Here is our target, a DUF2203 family protein from Actinomycetota: MSEEHAFTVEEANGLIPELSRALVAIRDAHREILAGAQPFRRRAPTDGGGRQPDGYWEAMATLRRELEGLIGKGIVLRDAETGLIDFPSRRDDREVFLCWRLGEKQVGYWHGPESGFAGRRPL

And here is the nanobody we started from: QVQLVESGGGLVQAGGSLRLSCAASGLIEFPLYIGWFRQAPGKEREFVAAISYDGKTIYADSVKGRFTISRDNSKNTQYLQMNSLKPEDTAVYYCAAVLSRRPRSASYYAYWGQGTQVTVSS

In silico complex, binder last:
Amino acid sequence: MSEEHAFTVEEANGLIPELSRALVAIRDAHREILAGAQPFRRRAPTDGGGRQPDGYWEAMATLRRELEGLIGKGIVLRDAETGLIDFPSRRDDREVFLCWRLGEKQVGYWHGPESGFAGRRPL
Amino acid sequence: QVQLVESGGGLVQAGGSLRLSCAASGLIEFPLYIGWFRQAPGKEREFVAAISYDGKTIYADSVKGRFTISRDNSKNTQYLQMNSLKPEDTAVYYCAAVLSRRPRSASYYAYWGQGTQVTVSS
Repeated sequence: MSEEHAFTVEEANGLIPELSRALVAIRDAHREILAGAQPFRRRAPTDGGGRQPDGYWEAMATLRRELEGLIGKGIVLRDAETGLIDFPSRRDDREVFLCWRLGEKQVGYWHGPESGFAGRRPL
Repeated sequence: QVQLVESGGGLVQAGGSLRLSCAASGLIEFPLYIGWFRQAPGKEREFVAAISYDGKTIYADSVKGRFTISRDNSKNTQYLQMNSLKPEDTAVYYCAAVLSRRPRSASYYAYWGQGTQVTVSS
């Protein structure tokens, strides 16, 4: 029974279309949650089919569901707003992370466990 | 915006006690664990303790029996009670939140506080 999964670059790239959709949903839900955090600042639904009256709680449910999906795959969310994720991986028998951000066409970078996005290196 | 704010640090004599608090805002119901890490000068950040959303606790061997982590769900706050403090407990203590099943590994934590200094004098 494995509690950790080491991604290959090919495996991570195969997930990008699915993860792109998930990360957009996470970002949008996170923004809605922040916009609705003040109880007295609820916006009325737009007449043209805008947000549901209780969009805060629906956004919470969406965020939880999508985060649980990432967690279940062993993917680490670093920044919900930018869609930055890390895939646990191995390089020369060392634990590393493959680094990908929403909008990048493929996984092209890695970093060690002691660094992050700013210290990422090309594959 | 997710914020984790630590408080309760300070100077204490060996054998004394301190209680650290970690107040969370912005992602109150998402973290699988809220954890504490510490970093002494010139050393790597090390795991101290973590508590899951359902109350499961995990401790580093070096603090087991001396430190107790707890949570108050009504205040969205986690506490680290530190008893029988030793000079080697001197460090900056960080509260952090993880969205994975790896609560002991700092590299998996997504959100971090600014840290609070704990100094234990001999």

The site had a helical part, including the target's Met60, Leu63, Leu67 and Ile71, and a strand part, including Val76, Arg78, Pro88 and Phe97. The binder met the helix with Phe30 and Leu32 from CDR1 and Leu99 and Arg101 from CDR3. Further along CDR3, its Arg102 formed a salt bridge with the target's Glu4, while Ser107, Tyr108 and Tyr109 lay against the strands. I number each chain sequentially, without an antibody numbering scheme. Every structure and binding effect here was computed, not measured.

We began with Tyr108Gly, which made for a worse binder in the prediction. The binder's tyrosine had rested against the target's Val76, Pro88 and Phe97, and with glycine the complex could not be placed reliably. Presumably that hydrophobic patch needed a side chain to cover it. We kept the starting design.

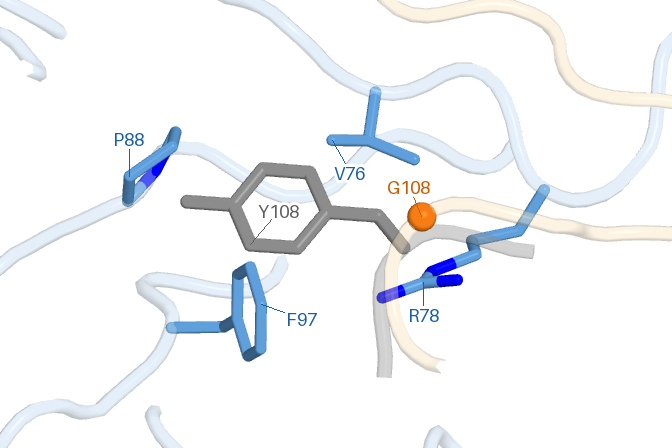
Tyr108Gly beside the target's Val76, Arg78, Pro88 and Phe97, with the old side chain gray, the new residue orange and target residues blue. Each close-up shows one of several predicted models, with close polar atoms joined by dashes; some don't hold up in repeat predictions, and the text doesn't count them.

When introduced into this binder, Leu99Phe greatly improved predicted binding. Leucine had touched the target's Leu67, and phenylalanine reached Leu77 as well. Hydrogen bonds also appeared from the binder's Arg101 to the target's Ile71 backbone, from the Tyr108 backbone to the target's Arg78, and from Tyr111 to the target's Asp79. The larger ring probably filled the space between helix and strand, helping CDR3 settle. This became the best design so far.

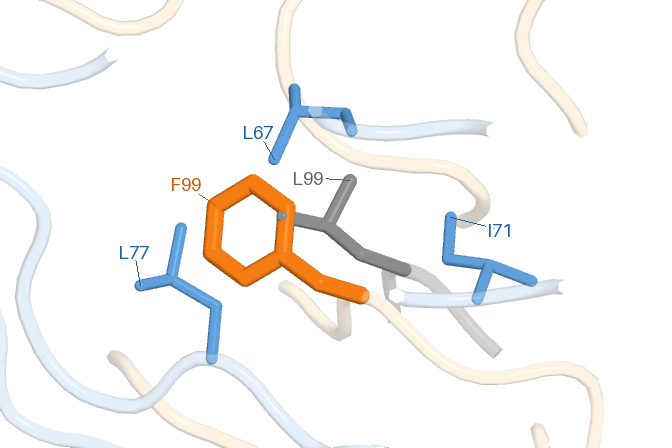
Leu99Phe with the target's Leu67, Ile71 and Leu77.

Relative to that design, Tyr108Glu made the modelled interaction much weaker. Tyrosine had been covering the hydrophobic patch and bonding through its backbone to the target's Arg78; the glutamate variant had no trustworthy pose. A carboxylate is costly to bury against nonpolar groups, which may be why. Tyrosine stayed.

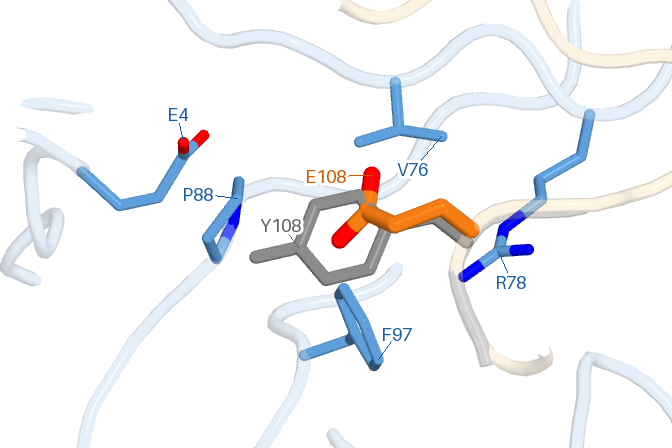
Tyr108Glu, laid onto the earlier design's pose, near the target's Val76, Arg78, Pro88 and Phe97.

Honestly, the Ala110Gly mutant, also in CDR3, looked like a step backward in the prediction. Alanine's methyl group had leaned on the target's Arg78, which glycine only grazed, and the binder's Phe30 lost touch with the target's Leu63 and Leu67. Less packing and a looser backbone could both have contributed, and we kept alanine.

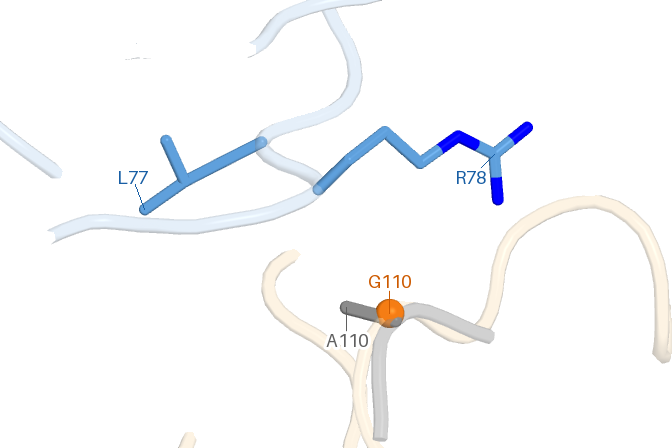
Ala110Gly next to the target's Leu77 and Arg78.

Once the binder acquired Tyr53Arg, in CDR2, the complex was predicted to be more stable. Tyrosine had hardly reached the target's Glu68, and arginine sat near the target's Arg64, another positive charge. That contact doesn't explain a gain, although attraction to Glu68 might. We carried Arg53 forward alongside Phe99.

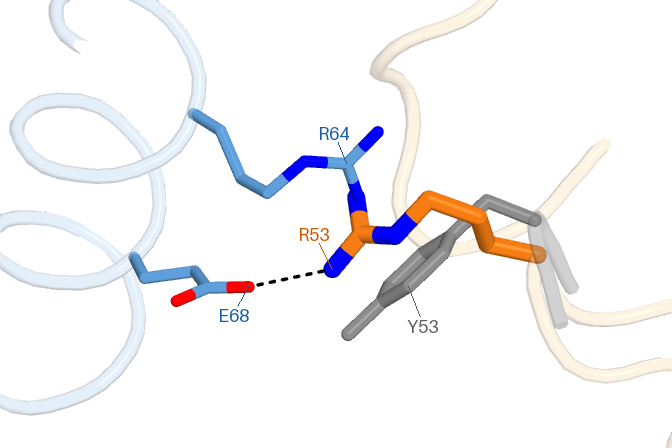
Tyr53Arg with the target's Arg64 and Glu68.

Against the target, Arg102Asp made for a much worse predicted binder. In the best design so far, arginine lay at the fringe of the target's Glu4 and Glu95. Aspartate merely brushed the target's Ser2, and a new contact between the binder's Glu29 and the target's Met60 did not compensate. I would infer that this acidic corner favored a positive charge and repelled a negative one. Arginine stayed.

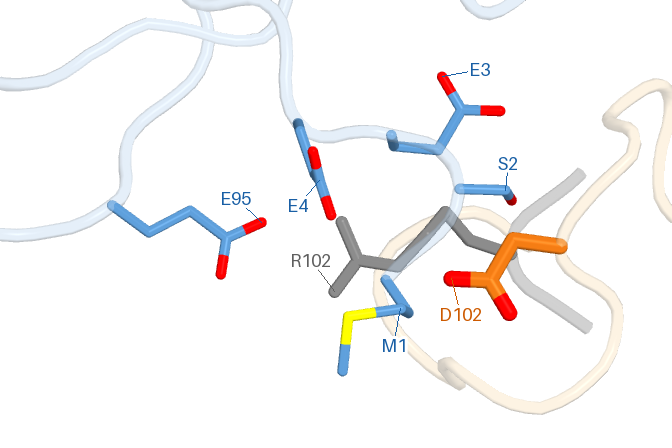
Arg102Asp near the target's Ser2, Glu4 and Glu95.

Introducing Tyr108Arg impaired modelled binding, so we set it aside. Arginine still lay against the target's Pro88 and Phe97 and formed salt bridges with Glu4 and Glu95, but it gave up tyrosine's contact with Val76 and the backbone hydrogen bond to Arg78. Apparently the new charge pairs were worth less than a well-seated aromatic ring.

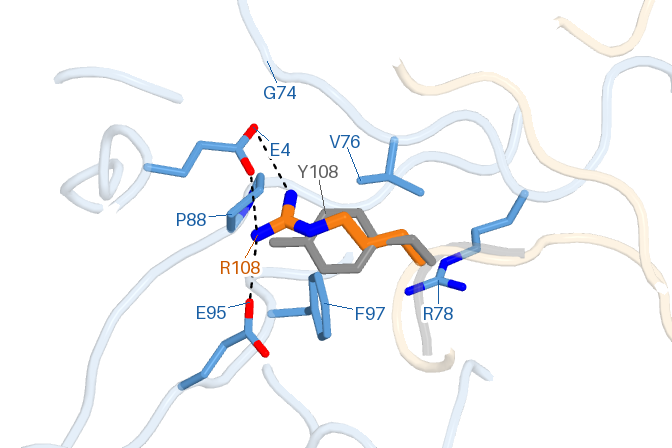
Tyr108Arg among the target's Glu4, Val76, Arg78, Pro88, Glu95 and Phe97.

Compared with the best design so far, Ala110Tyr made the predicted interaction far weaker. Where alanine had fitted against the target's Arg78, tyrosine left us without a dependable model of the complex. Most likely there was too little room beside the strand for a ring, and the mutation was dropped.

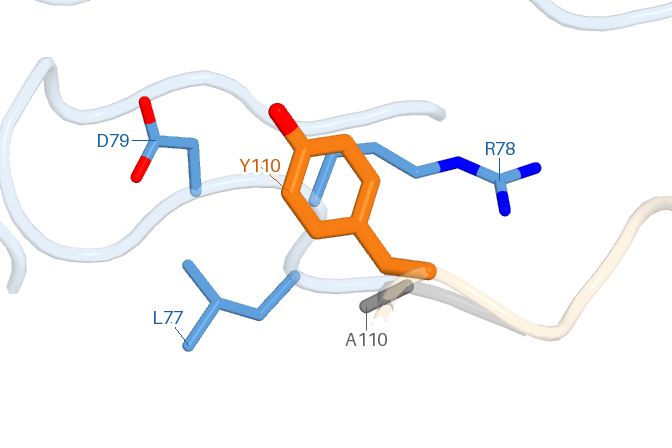
Ala110Tyr by the target's Leu77, Arg78 and Asp79.

The Phe99Tyr mutant looked like a setback in the calculation. Both rings contacted the target's Leu67 and Leu77, but with tyrosine the binder's Phe30 came away from the target's Leu63 and Leu67. The added hydroxyl may have been awkward in such greasy surroundings, shifting the fit along the helix. We stayed with phenylalanine.

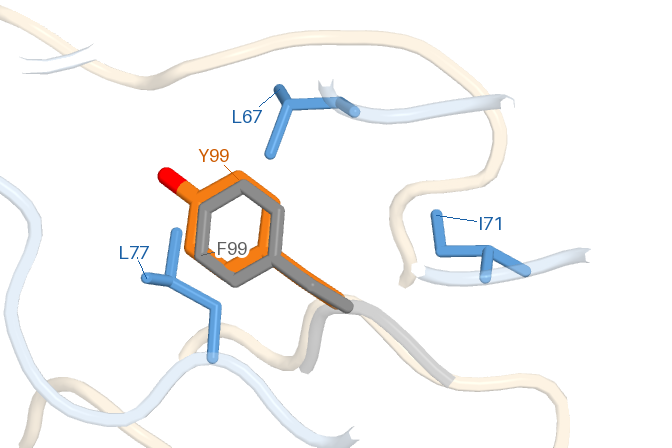
Phe99Tyr against the target's Leu67, Ile71 and Leu77.

With Arg102Thr in the binder, the complex was expected to be less stable. Threonine actually sat against the target's Glu4, which arginine had only skimmed. However, the binder's Phe30 lost the target's Leu63 and Leu67, and its Tyr111 lost the hydrogen bond to Asp79. A neutral residue costing less than aspartate fitted the idea that charge mattered here, and we kept arginine.

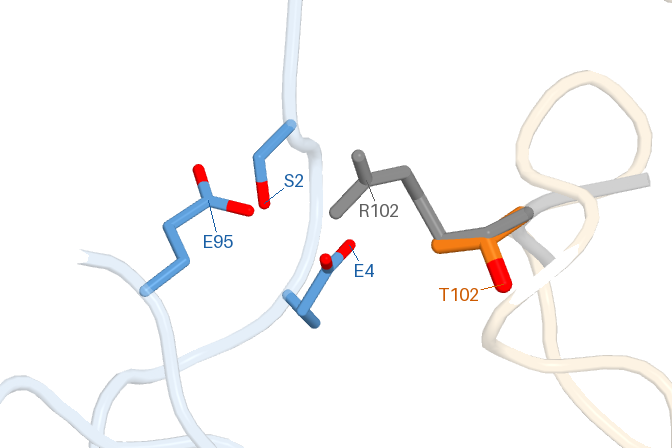
Arg102Thr with the target's Ser2, Glu4 and Glu95.

Phe99Leu, which restored the original residue, made for a far worse binder in the model. Phenylalanine had pressed on the target's Leu67 and Leu77, whereas leucine scarcely met Ile71 and Leu77. The binder's Tyr108 lost its backbone bond to the target's Arg78, and Tyr111 lost its bonds to Asp79 and the Ala80 backbone. Phenylalanine stayed, again appearing to support the neighboring hydrogen bonds.

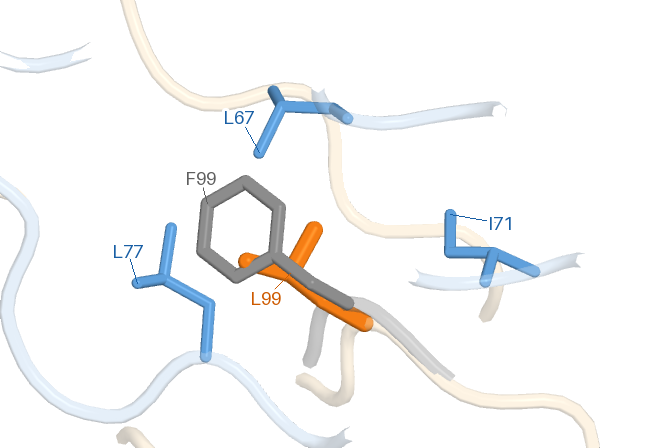
Phe99Leu beside the target's Leu67, Ile71 and Leu77.

When we introduced Ser107Gly, predicted binding was impaired. Glycine preserved the backbone hydrogen bond to the target's Arg78 but lost serine's contacts with Phe97 and Pro113, and the binder's Phe30 slipped off the target's Leu67. Even this small side chain seemed to supply useful packing, so serine remained.

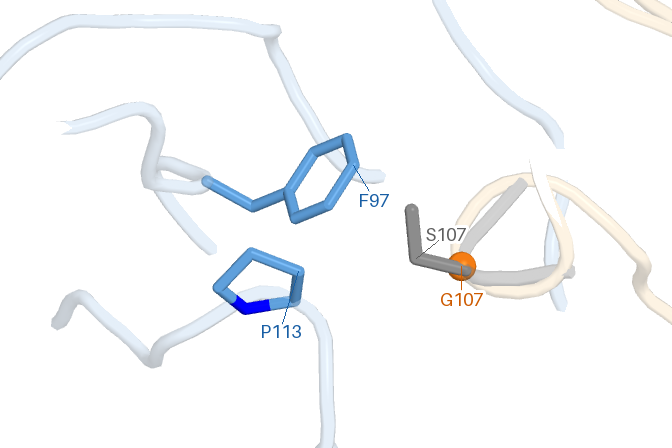
Ser107Gly near the target's Phe97 and Pro113.

Relative to the best design so far, Leu32Ala left the computed interaction about as strong as before. Leucine had rested on the target's Ile71, which alanine barely reached, and the binder's Phe30 lost its contact with the target's Leu67. Leucine's packing apparently contributed little, but with nothing gained we kept it.

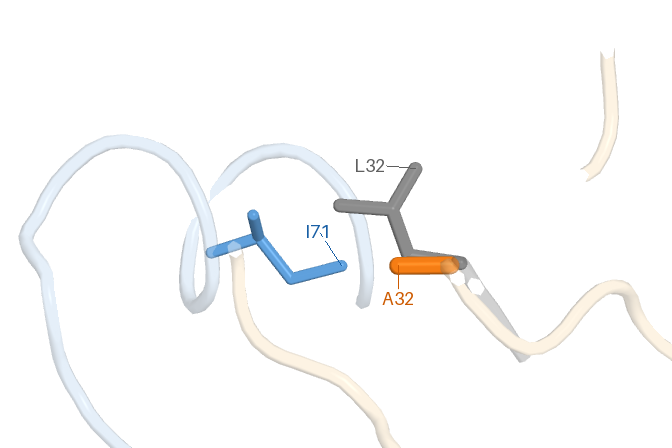
Leu32Ala and the target's Ile71.

Frankly, the Tyr109Gln mutant looked like a big step backward in the prediction. Tyrosine had made a backbone hydrogen bond to the target's Arg78, and with glutamine no convincing pose emerged. Glutamine could make the same bond, so that contact doesn't explain the loss; perhaps the ring helped shape CDR3. We retained tyrosine.

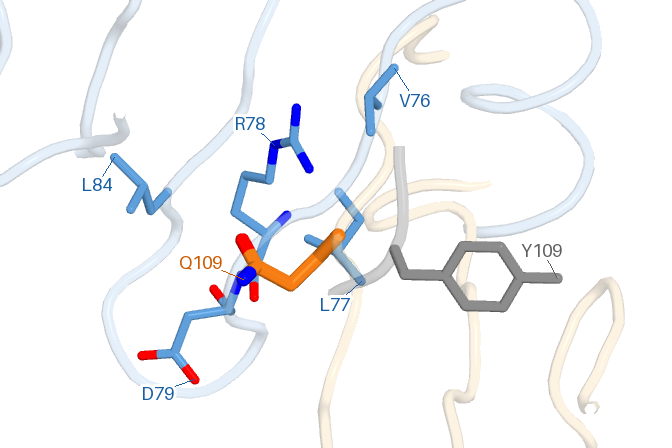
Tyr109Gln, laid onto the earlier design's pose, by the target's Val76, Leu77, Arg78 and Asp79.

Once the binder carried Ala110Ser, the modelled complex was more stable. Serine kept alanine's contact with the target's Arg78 and added a hydrogen bond to the backbone of Leu77. After glycine and tyrosine, this suggested a tight spot that suited a small side chain able to bond with the strand. Ser110 joined Arg53 and Phe99 in the best design so far.

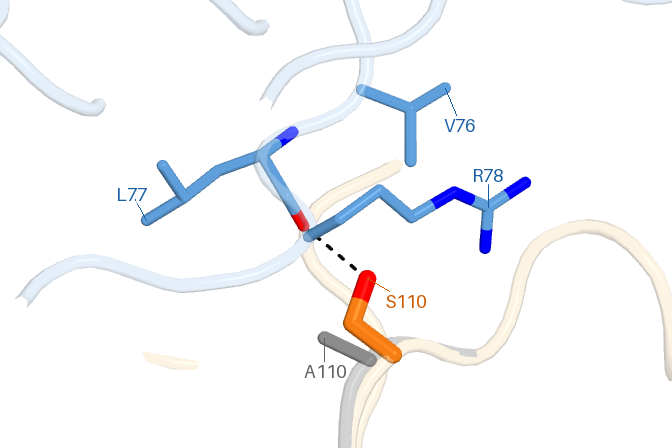
Ala110Ser with the target's Val76, Leu77 and Arg78.

Against the target, Tyr109Pro made for a worse predicted binder and was not kept. The backbone hydrogen bond to the target's Arg78 survived, though the binder's Phe30 lost the target's Leu63. If tyrosine did help shape the loop, rigid proline may have replaced that support in part, where flexible glutamine could not.

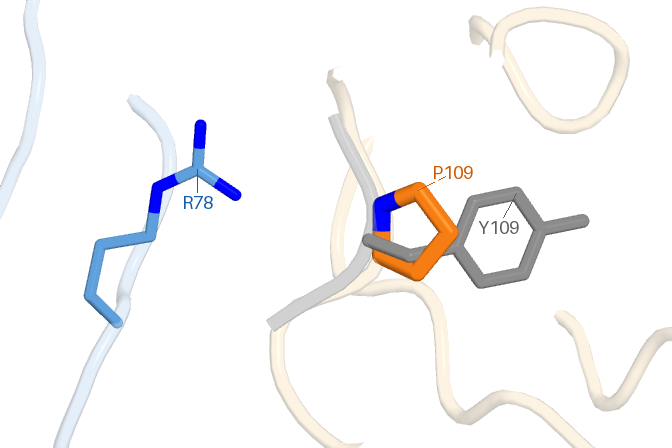
Tyr109Pro next to the target's Arg78.

Introduced again, now alongside Ser110, Leu32Ala had essentially no effect on predicted binding. Alanine once more made only glancing contact with the target's Ile71, and the binder's framework Glu44 no longer sat close to the target's like-charged Glu114. Position 32 again seemed tolerant of trimming, and we left it as leucine.

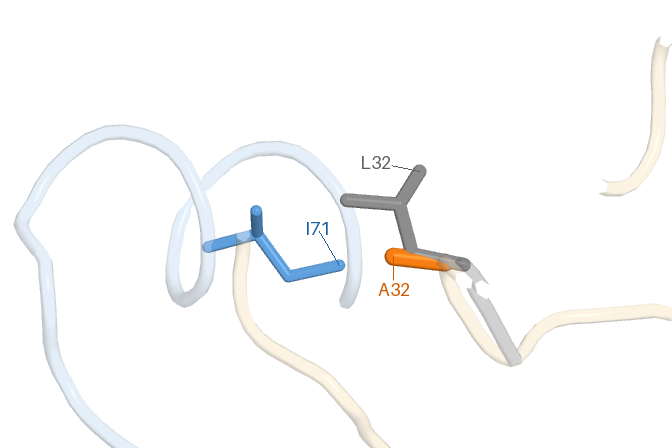
Leu32Ala beside the target's Ile71.

Relative to the best design so far, Tyr108Asp made the predicted interaction much weaker. Aspartate held the backbone bond to the target's Arg78 but lost tyrosine's packing on Val76, Pro88 and Phe97. Separating the binder's Glu44 from the target's Glu114 did not rescue it. As with glutamate, an acid probably suited neither the hydrophobic patch nor the target's nearby Glu4 and Glu95. Tyrosine stayed.

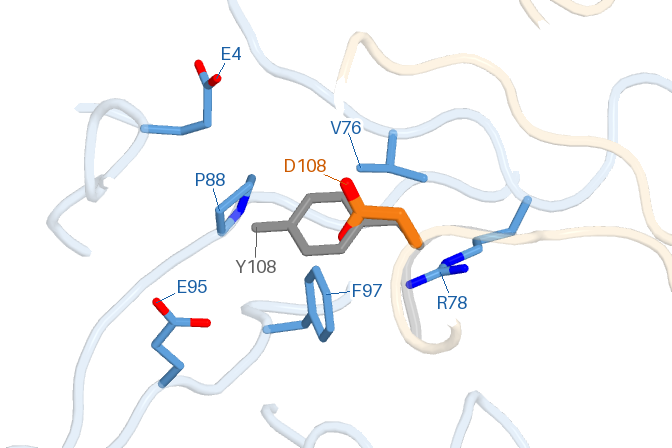
Tyr108Asp among the target's Glu4, Val76, Arg78, Pro88, Glu95 and Phe97.

That left Tyr53Arg+Leu99Phe+Ala110Ser as the overall best, predicted to bind far better than the start, with a confidently modelled interface. Here is its sequence: QVQLVESGGGLVQAGGSLRLSCAASGLIEFPLYIGWFRQAPGKEREFVAAISRDGKTIYADSVKGRFTISRDNSKNTQYLQMNSLKPEDTAVYYCAAVFSRRPRSASYYSYWGQGTQVTVSS

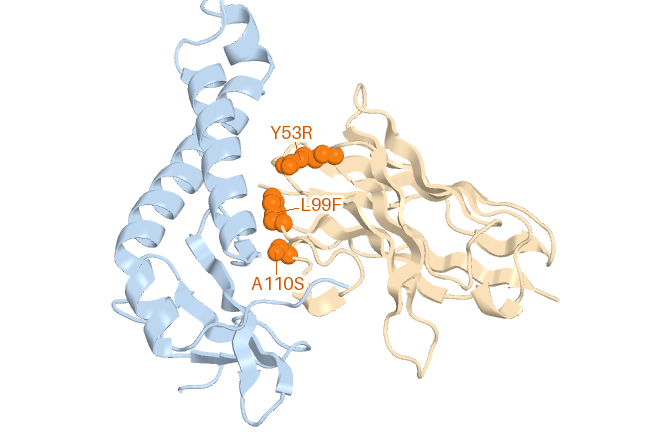
The whole final complex, with the target pale blue, the binder pale orange and the side chains changed at positions 53, 99 and 110 as orange spheres.

So what does this target want? The predictions favored hydrophobic packing on both parts of the site. At binder position 99 that meant phenylalanine, which in the final model lay on the target's Leu67 and Ile71; leucine seemed too small and tyrosine too polar. At 108 it meant tyrosine over the target's Val76, Pro88 and Phe97. The binder's Leu27 and Phe30 also packed against the helices, though neither was varied, while Leu32 could shrink to alanine at little predicted cost.

Along the strand, the predictions favored backbone hydrogen bonds from binder residues 107 to 109 to the target's Arg78, with serine at 107, tyrosine at 109 and a small hydrogen-bonding serine at 110. They also favored arginine at 102 and 53, which in the final model formed salt bridges with the target's Glu4 and Glu68 respectively, despite Arg53's closeness to the target's Arg64.

What they argued against was glycine at 107, 108 or 110, bulk at 110, giving up the ring at 108 or 109, and removing the positive charge at 102. Acidic residues at 102 and 108 were among the costliest changes in predicted binding.